Reshaping a minibinder against guanylate kinase

The target is guanylate kinase from Thermotogae.

Target sequence: MTGSLFVVSGPSGTGKTTILRRVLASRKDLVFSVSYTTRVKRPGEEEGKDYFFVSEEQFEARIRNGEFIEWARVHDNLYGTSREYVDSRLDDGINVVLDIDVQGALNVQKERPRAVYIFIAPPSYEELKNRLETRGTENTEQLKIRLRNARWELSKIYMFQYVVVNCCLDRSVEQLDAIVTSEQLRVEKMKDILHRAGLDFSEVRHDDN

Starting binder sequence: NEVFRLISLGLKLIDDYPPDGDFSDDERRGVIKSLRRIISELRDLLENDPSLSEDDREIARLFIKMAQKHIKQVKKELQ

Predicted starting complex, target first:
């Protein structure tokens, strides 16, 4: 049984990282996607665990060779999701979660239309608006920019297959965990299990109804 | 759509690199360079993309102003 790629996105401040950390801690069959980056490794970071740290030249070569599902420049540094990292884990029956912004998720969707797309939403728009208004000592113009960006992100919810509205952390963790389990039970994922159990009659020709 | 991709990237830079943060001069120069590239791309869209709504144009111009202010503040910390 092959694993599934889970793409989790949503506005910042929705608790997405906390939900993901909890689900990853409770499951042995789900791993985080470790990105490639051109950013210099910081003290305390570990190669192959936090990131795969590479030079700009190495990163550009990987782009030319089609080695990334998705990549982007963030600041002066490049970040990329390795096709090989993801596919090798999926082939081993391990699920991979990609934590990415909304535009990145839409870009991955072009390359991986069969991945599982999950949007983590705030409890309400008013709650998100209140957090942005309370958080900022910013002027009216800056708040306008941030509100329009958040509305744009929220306008993309229906491009995703699932939404988890984070009203309660424990329930959101349960819901995300349930999505991962449910996707493992899709009939196309179960073919090898059904075959070994002697339940695969899909190649038997039947003339009755 | 492209306008908000650029604005989202720029907002992340601004939030991740407050001017009074504990960053190296190389990091500060990198932030300045990246914000200038975003400003340049937004200006190209404003000039050359007739499909932009007036609301999107207004938001792009406001973000350019915000980004320029942030660049000025980061440059002040280089000295």
């Amino acid at each position: 049984m092959t694993g599934s790629l889970f793409v989790v996105s949503g506005p910042s401040g929705t608790g997405k990282t906390t939900i993901l950390r909890r689900v990853l801690a409770s499951r042995k069959d789900l791993v985080f996607s470790v990105s490639y980056t051109t950013r210099v490794k910081r003290p305390g970071e570990e190669e192959g665990k936090d990131y795969f740290f590479v030079s700009e030249e190495q990163f550009e070569a990987r782009i030319r060779n089609g080695e990334f599902i998705e990549w982007a420049r963030v600041h002066d540094n490049l970040y990329g999701t390795s096709r090989e990292y993801v596919d090798s884990r999926l082939d081993d029956g391990i699920n991979v979660v990609l934590d990415i912004d909304v535009q990145g998720a839409l870009n991955v969707q072009k390359e991986r239309p069969r991945a599982v797309y999950i949007f983590i939403a705030p409890p309400s728009y008013e709650e998100l608006k209140n957090r942005l208004e309370t958080r900022g000592t910013e002027n009216t113009e800056q708040l306008k920019i941030r509100l329009r960006n958040a509305r744009w992100e929220l306008s993309k919810i229906y491009m995703f297959q699932y939404v988890v509205v984070n009203c309660c952390l424990d329930r959101s963790v349960e819901q995300l965990d349930a999505i991962v389990t449910s996707e493992q039970l899709r009939v196309e994922k179960m073919k090898d299990i059904l075959h070994r159990a002697g339940l695969d009659f899909s190649e038997v020709r039947h003339d009755d109804n | 759509n492209e306008v908000f991709r650029l604005i989202s990237l720029g907002l992340k830079l601004i939030d991740d690199y407050p001017p009074d943060g504990d960053f190296s001069d190389d990091e500060r120069r990198g932030v300045i360079k990246s914000l200038r590239r975003i400003i340049s791309e937004l200006r190209d869209l404003l000039e050359n993309d007739p499909s932009l709504s007036e609301d999107d144009r207004e938001i792009a111009r406001l973000f350019i102003k915000m980004a320029q202010k942030h660049i000025k503040q980061v440059k002040k910390e280089l000295q």

All structures and binding effects described here are computed predictions, and none has been measured.

1. The binder swaps D15->V, Y17->V and I59->L together come out behind in the prediction, and the starting design remains the baseline. Originally D15 forms salt bridges with the target's R135 and R146, Y17 rests on target H75, and I59 lies against target K144 and R148. The variant has no reliable docked structure, so we cannot tell which of these matters.

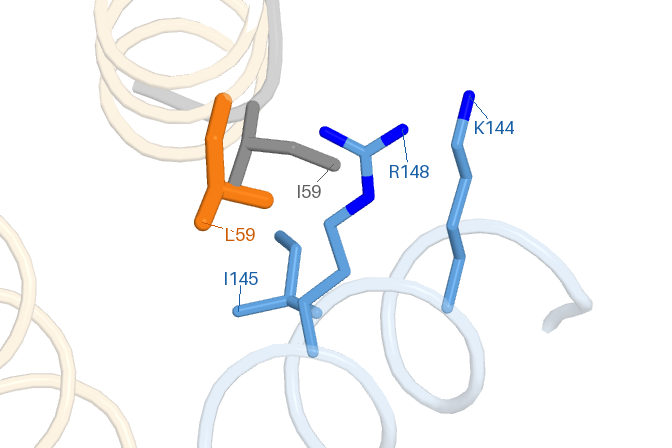
Binder swap I59->L beside target K144, I145 and R148, with the old side chain gray, the new one orange and target residues blue. Throughout, dashed lines are the polar contacts of just the one model drawn; the description keeps to bonds found in a majority of the models.

2. With F4->M and M66->Q, the binder comes out ahead in the prediction, giving a new baseline. On helix 1, methionine takes over the ring's contacts with target R148, N149 and W152. On helix 3, glutamine keeps those with target Q142 and I145, and binder I59 now reaches I145 too. The gain may reflect a subtly better fit, but neither swap can be credited alone.

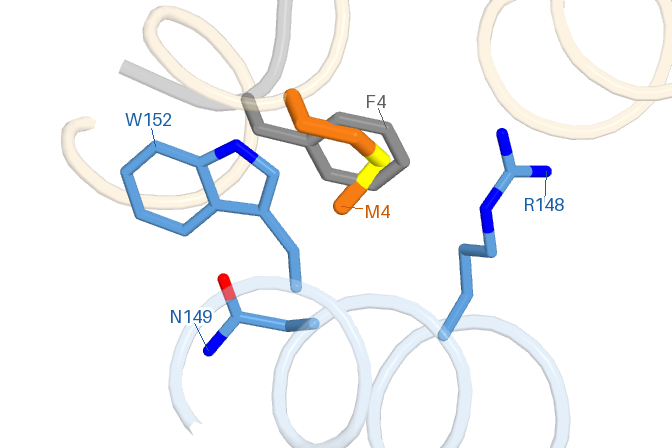
Binder swap F4->M with target R148, N149 and W152.

3. N1->D comes out ahead in the prediction and is kept. The asparagine at the binder's N-terminus only grazes target R148 and W152. Aspartate sits against W152, hydrogen-bonds to it and forms a salt bridge with target K156. The two side chains are nearly the same size, so the added negative charge is the likely source of the gain.

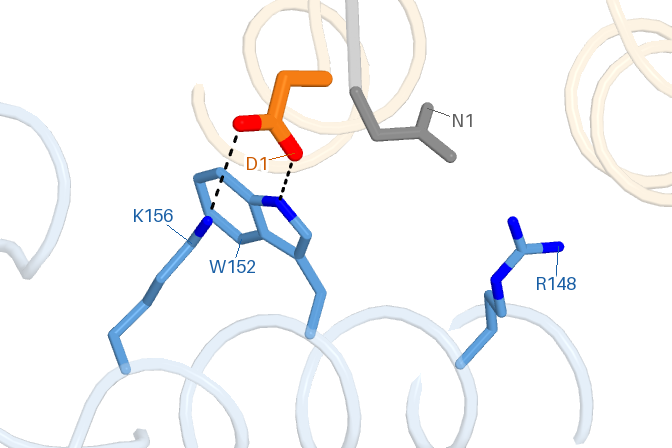
Binder swap N1->D with target R148, W152 and K156.

4. The prediction puts R5->I with D25->N ahead, and both enter the baseline. Isoleucine on helix 1 retains the arginine's contact with target Q103 and adds W152, whose broad indole ring suits a hydrophobic neighbor. Binder position 25 makes no lasting contact either way, making I5 the more plausible contributor, though it is not tested alone.

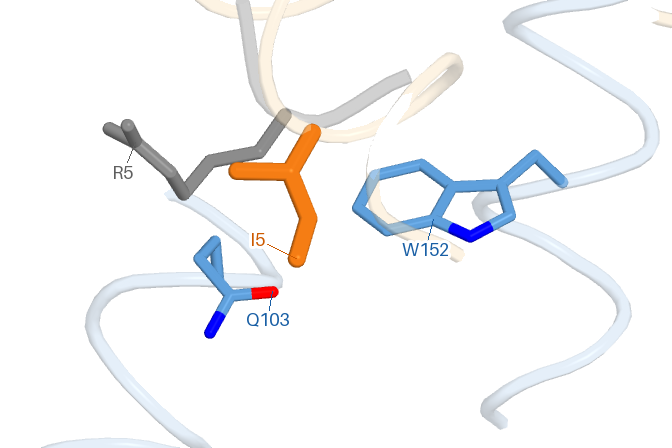
Binder swap R5->I with target Q103 and W152.

5. Combining S8->G and L11->A on helix 1 leaves the variant far behind in the prediction, with no dependable binding mode, and both are dropped. In the baseline, S8 hydrogen-bonds to target N149, while L11 covers target I145, R146 and N149. The swaps remove the hydroxyl and most of the hydrophobic bulk from one patch, and glycine may also loosen the helix.

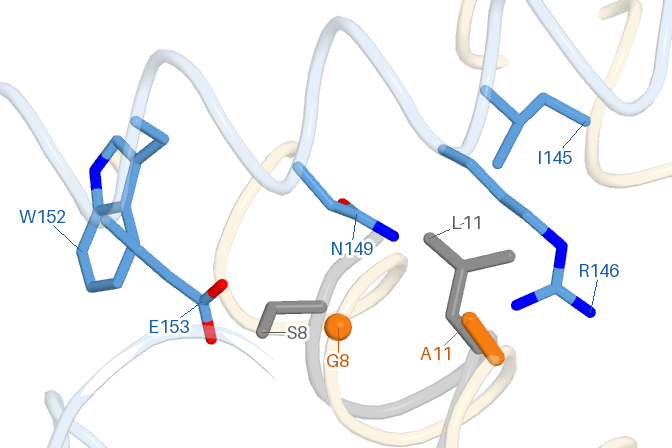
Binder swaps L11->A and S8->G with target I145, R146, N149, W152 and E153.

6. The variant carrying L11->V, F23->L and Q66->I comes out behind in the prediction and is set aside. Valine only skims target I145, R146 and N149, where leucine sits firmly. Binder loop position 23 loses a faint touch on target R42, while I66 extends from target I145 to E141 and Q142. Binder L13 and I59 also lose target V74 and K144, respectively. The shorter reach at 11 is a reasonable suspect.

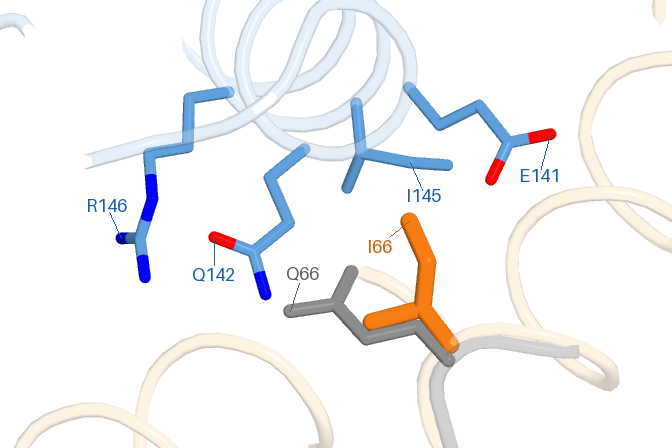
Binder swap Q66->I with target E141, Q142, I145 and R146.

7. D22->A with D56->S comes out about level in the prediction, so the baseline stands. Binder position 22 has no stable target contact in either form. Serine at 56 gives up the salt bridge to target R148, but the binder's neighboring D55 picks it up, which may compensate. Elsewhere, binder F23 replaces Y17 against target H75, and binder L13 leaves target V74.

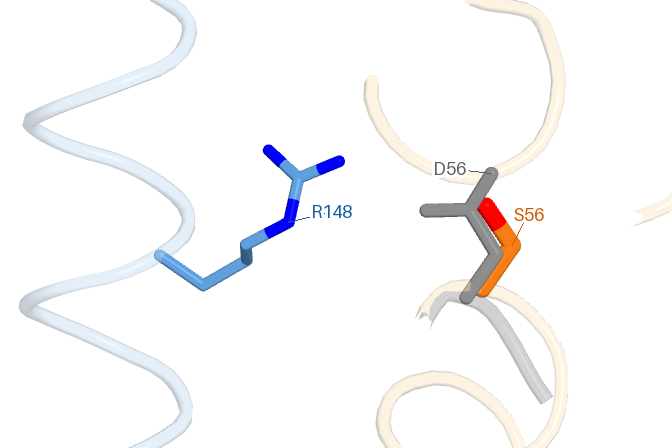
Binder swap D56->S with target R148.

8. Swapping V31->N and L62->K puts the binder far behind in the prediction, and neither is retained. No convincing complex emerges. Baseline V31, on helix 2, just brushes target H75, whereas L62, on helix 3, nestles against target E141, K144 and I145. Lysine could in principle pair with E141, but it also brings positive charge near K144 and a polar tip toward I145, which may be the larger effect.

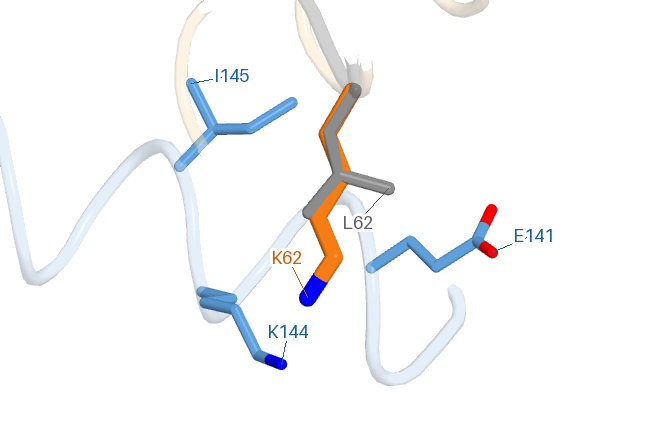
Binder swap L62->K with target E141, K144 and I145, the variant superimposed on the earlier design's pose.

9. L13->I and D55->E come out ahead in the prediction and are carried forward. Isoleucine on helix 1 stays on target H75 but lets go of V74. On helix 3, where aspartate has no steady partner, glutamate lies along target R148 and forms a salt bridge with R151. Its extra methylene probably brings the charge within reach, although the swaps are only scored as a pair.

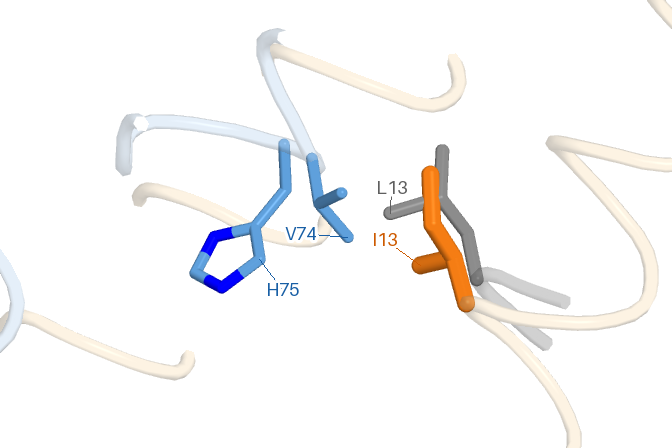
Binder swap L13->I with target V74 and H75.

10. Next, E27->S and E55->N come out far behind in the prediction and are discarded. On helix 2, binder position 27 trades its salt bridge with target R42 for a glancing touch on H75. N55 loses both target R148 and R151, and binder L11 slips off target R146. Removing long acidic side chains from arginines in separate parts of the site plausibly explains the drop.

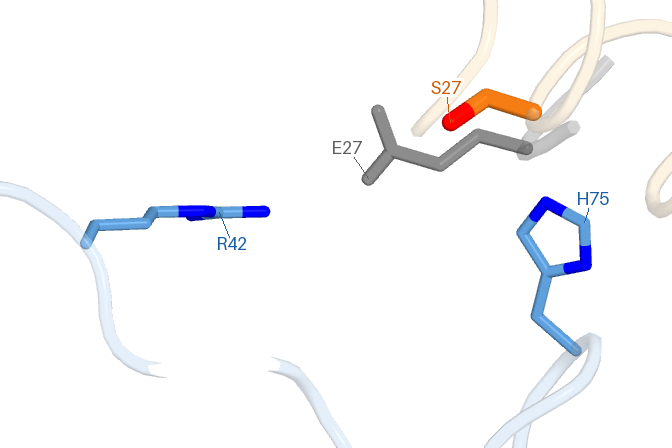
Binder swap E27->S with target R42 and H75.

11. For S8->D with D56->N, the prediction places the variant behind, leaving the baseline as it is. Aspartate at 8 keeps the hydrogen bond to target N149 and adds contact with W152, but lies close to the target's acidic D101 and E153. At 56, the salt bridge to target R148 becomes a hydrogen bond, and binder K12 newly touches target D101. Since losing the charge at 56 is tolerated in variant 7, repulsion at 8 seems the likelier cost.

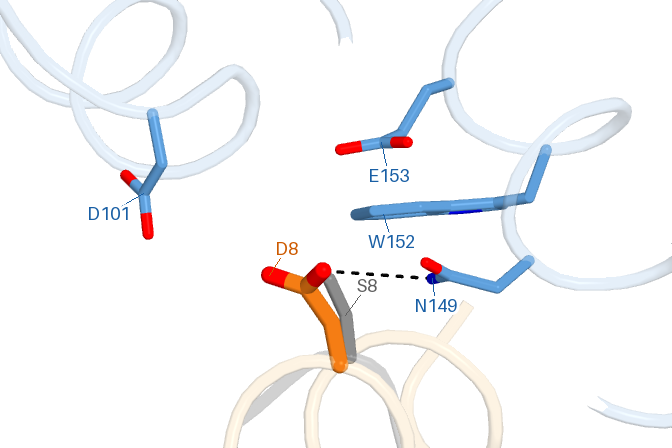
Binder swap S8->D with target D101, N149, W152 and E153.

12. L6->A, K12->R and V31->T together come out ahead in the prediction and become the baseline. Binder position 6 stays clear of the target. Unlike the unengaged lysine, R12 lies on target V74 and forms a salt bridge with D101. Threonine keeps valine's branched shape but adds a hydroxyl, turning a slight touch on target H75 into hydrogen bonding, including through backbone. Binder E27 also gains a backbone hydrogen bond with H75. Both R12 and T31 could contribute.

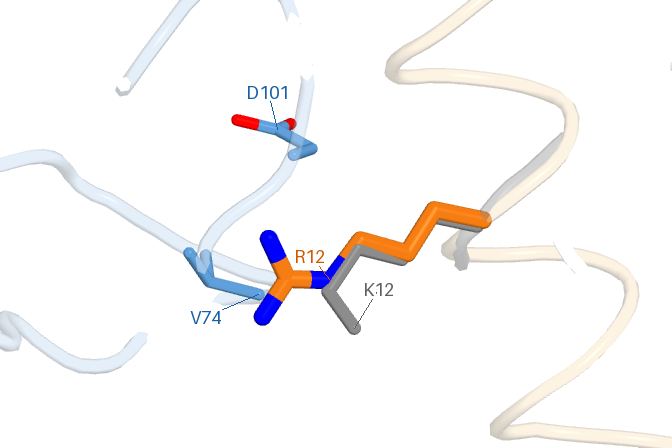
Binder swap K12->R with target V74 and D101.

13. The aromatic swaps Y17->F, L62->Y and K65->Y land far behind in the prediction and are not adopted. F17 still rests on target H75. Y62 keeps target E141 and I145 but loses K144, and Y65 forfeits the salt bridge to E141 without finding another partner. Binder Q66 gains a hydrogen bond to target Q142, while binder R12 leaves target V74. The damage probably lies mostly on helix 3.

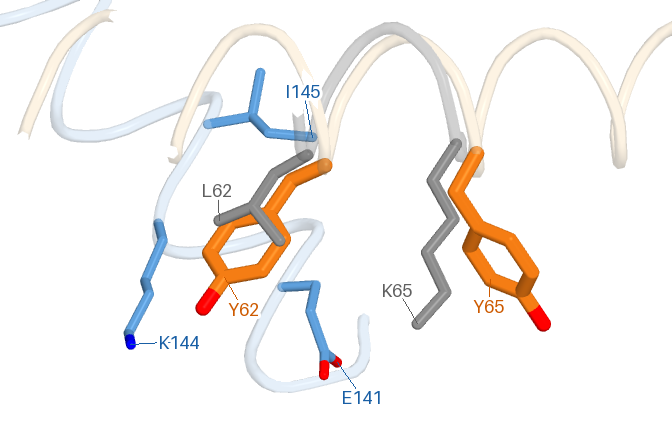
Binder swaps L62->Y and K65->Y with target E141, K144 and I145.

14. S8->L paired with L62->W comes out far behind in the prediction, and the baseline is unchanged. With no trustworthy docked structure, we can only reason from the old contacts. Leucine cannot make serine's hydrogen bond to target N149, and tryptophan may be too bulky for the spot against target E141, K144 and I145. Either could disrupt the fit.

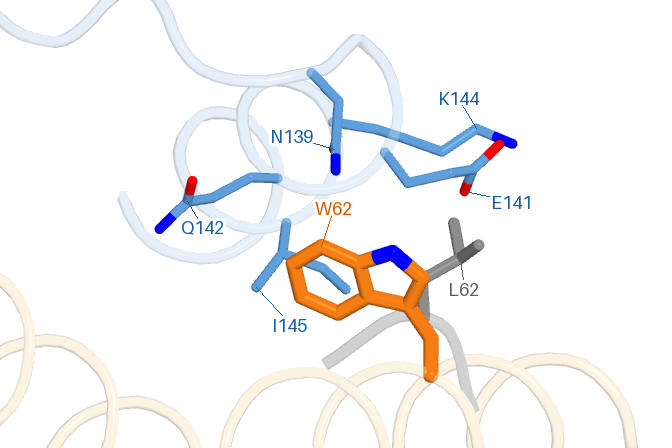
Binder swap L62->W with target N139, E141, Q142, K144 and I145.

15. On its own, L11->M comes out behind in the prediction, so leucine stays. Methionine touches the same target residues, I145, R146 and N149, although binder Q66 loses its contact with I145. The contacts explain little here. Taken with the alanine and valine variants, the result suggests that leucine's particular shape matters beyond its hydrophobicity.

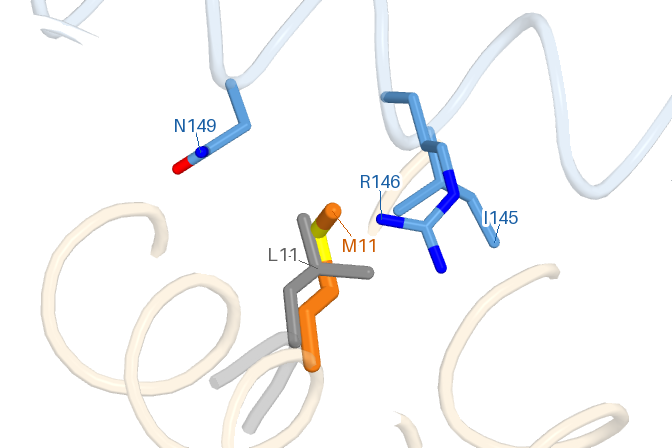
Binder swap L11->M with target I145, R146 and N149.

16. The prediction leaves I13->W, G30->Y and K33->L far behind, and none is kept. W13 firms up a marginal contact with target H75. On helix 2, Y30 presses on target D76, which glycine only skirts, and L33 loses lysine's faint contact with that residue. Meanwhile binder E27 loses its bonds to target R42 and H75, and binder R12 comes off target V74. The added bulk may push this loop region of the target away from its partners.

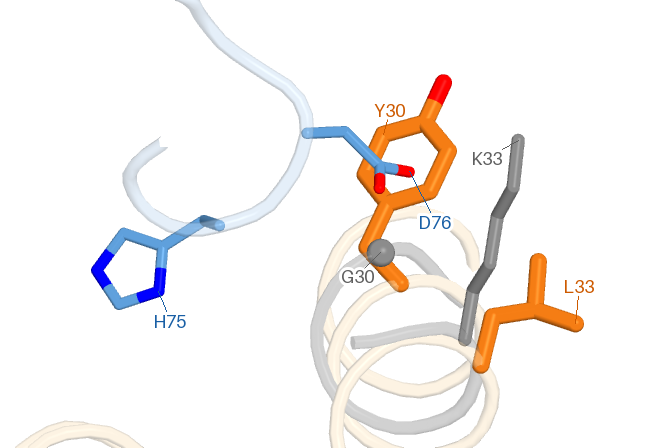
Binder swaps G30->Y and K33->L with target H75 and D76.

17. With D1->M and G30->N, the variant comes out far behind in the prediction and is dropped. Methionine loses the hydrogen bond to target W152 and hardly touches it. N30 meets target D76, and binder L9, Y17 and R37 gain contacts with target V74, R42 and D76, respectively. However, binder E27 and T31 lose their backbone hydrogen bonds with target H75. As in variant 16, a side chain at 30 may disturb that bonding, though neither variant isolates it.

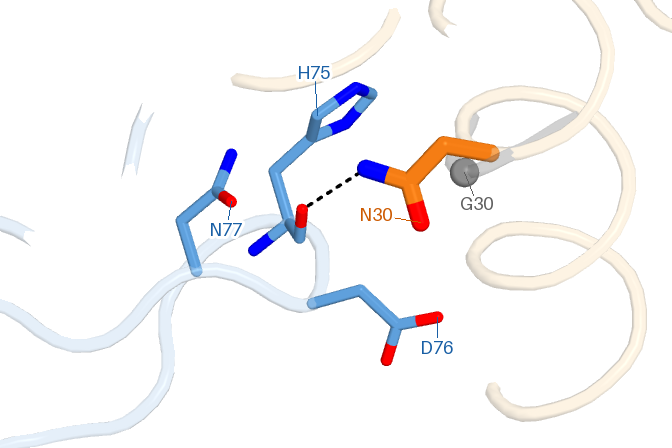
Binder swap G30->N with target H75, D76 and N77.

18. The single swap L62->E comes out behind in the prediction and is not taken up. Glutamate still touches target E141 and I145, but loses K144 and places its charge next to E141's. Binder K65 also loses its salt bridge with E141. Repulsion is a likely cost here, and the lysine, tyrosine and tryptophan variants likewise fit a preference for a moderately sized aliphatic residue.

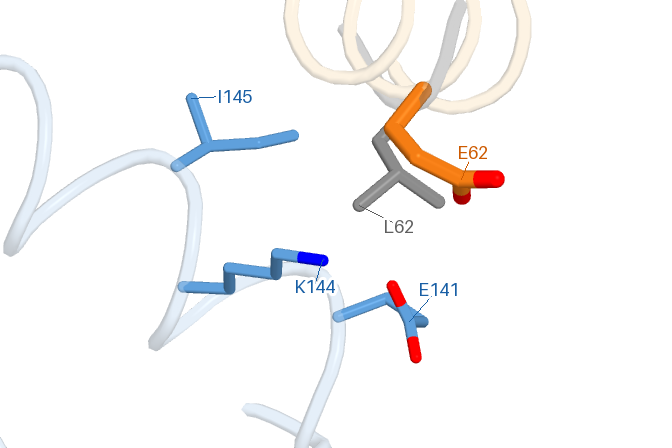
Binder swap L62->E with target E141, K144 and I145.

The best design overall is variant 12, which comes out far ahead of the start in the prediction and has a confidently modelled interface. It carries N1->D, F4->M, R5->I, L6->A, K12->R, L13->I, D25->N, V31->T, D55->E and M66->Q.

Final binder sequence: DEVMIAISLGLRIIDDYPPDGDFSNDERRGTIKSLRRIISELRDLLENDPSLSEEDREIARLFIKQAQKHIKQVKKELQ

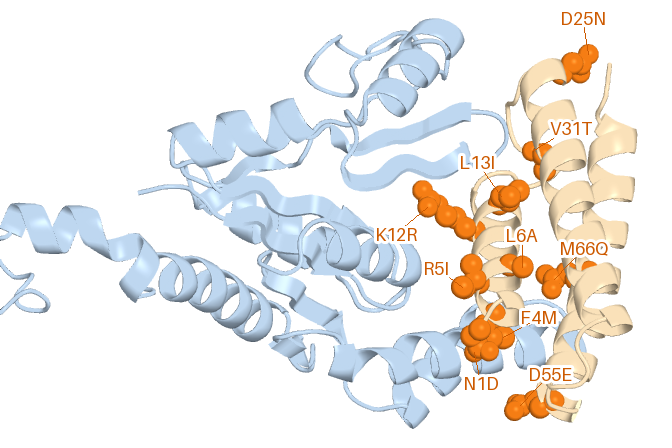
The final complex, with the target pale blue, the binder pale orange and side chains that differ from the start shown as orange spheres.

The predictions favor a binder that covers the target helix around I145, R148, N149 and W152 with well-fitted hydrophobic side chains. Leucine is preferred at binder positions 11 and 62, where single swaps fall behind, with M4, I5, I59 and F63 completing the surface. Position 8 appears to need a small, neutral hydrogen-bonding residue for target N149, and aspartate at 1 suits target W152.

Around this core, the favored design matches the target's charges: binder D15 with R146, E27 with R42, E55 with R148 and R151, E58 with K144, R12 with D101, and K65 with E141. The charge on binder D56 looks more dispensable when a neighboring acid can reach R148. At target H75, the predictions favor hydrogen bonds from binder E27, T31 and S34, with glycine left at 30.

They weigh against shrinking binder L11, placing charged or aromatic residues at 62, putting an acid at 8 near target D101 and E153, crowding the H75 loop, and removing the glutamates at 27 and 55. Most of these preferences are inferred from combined swaps, so they are less certain than those tested singly at positions 1, 11 and 62.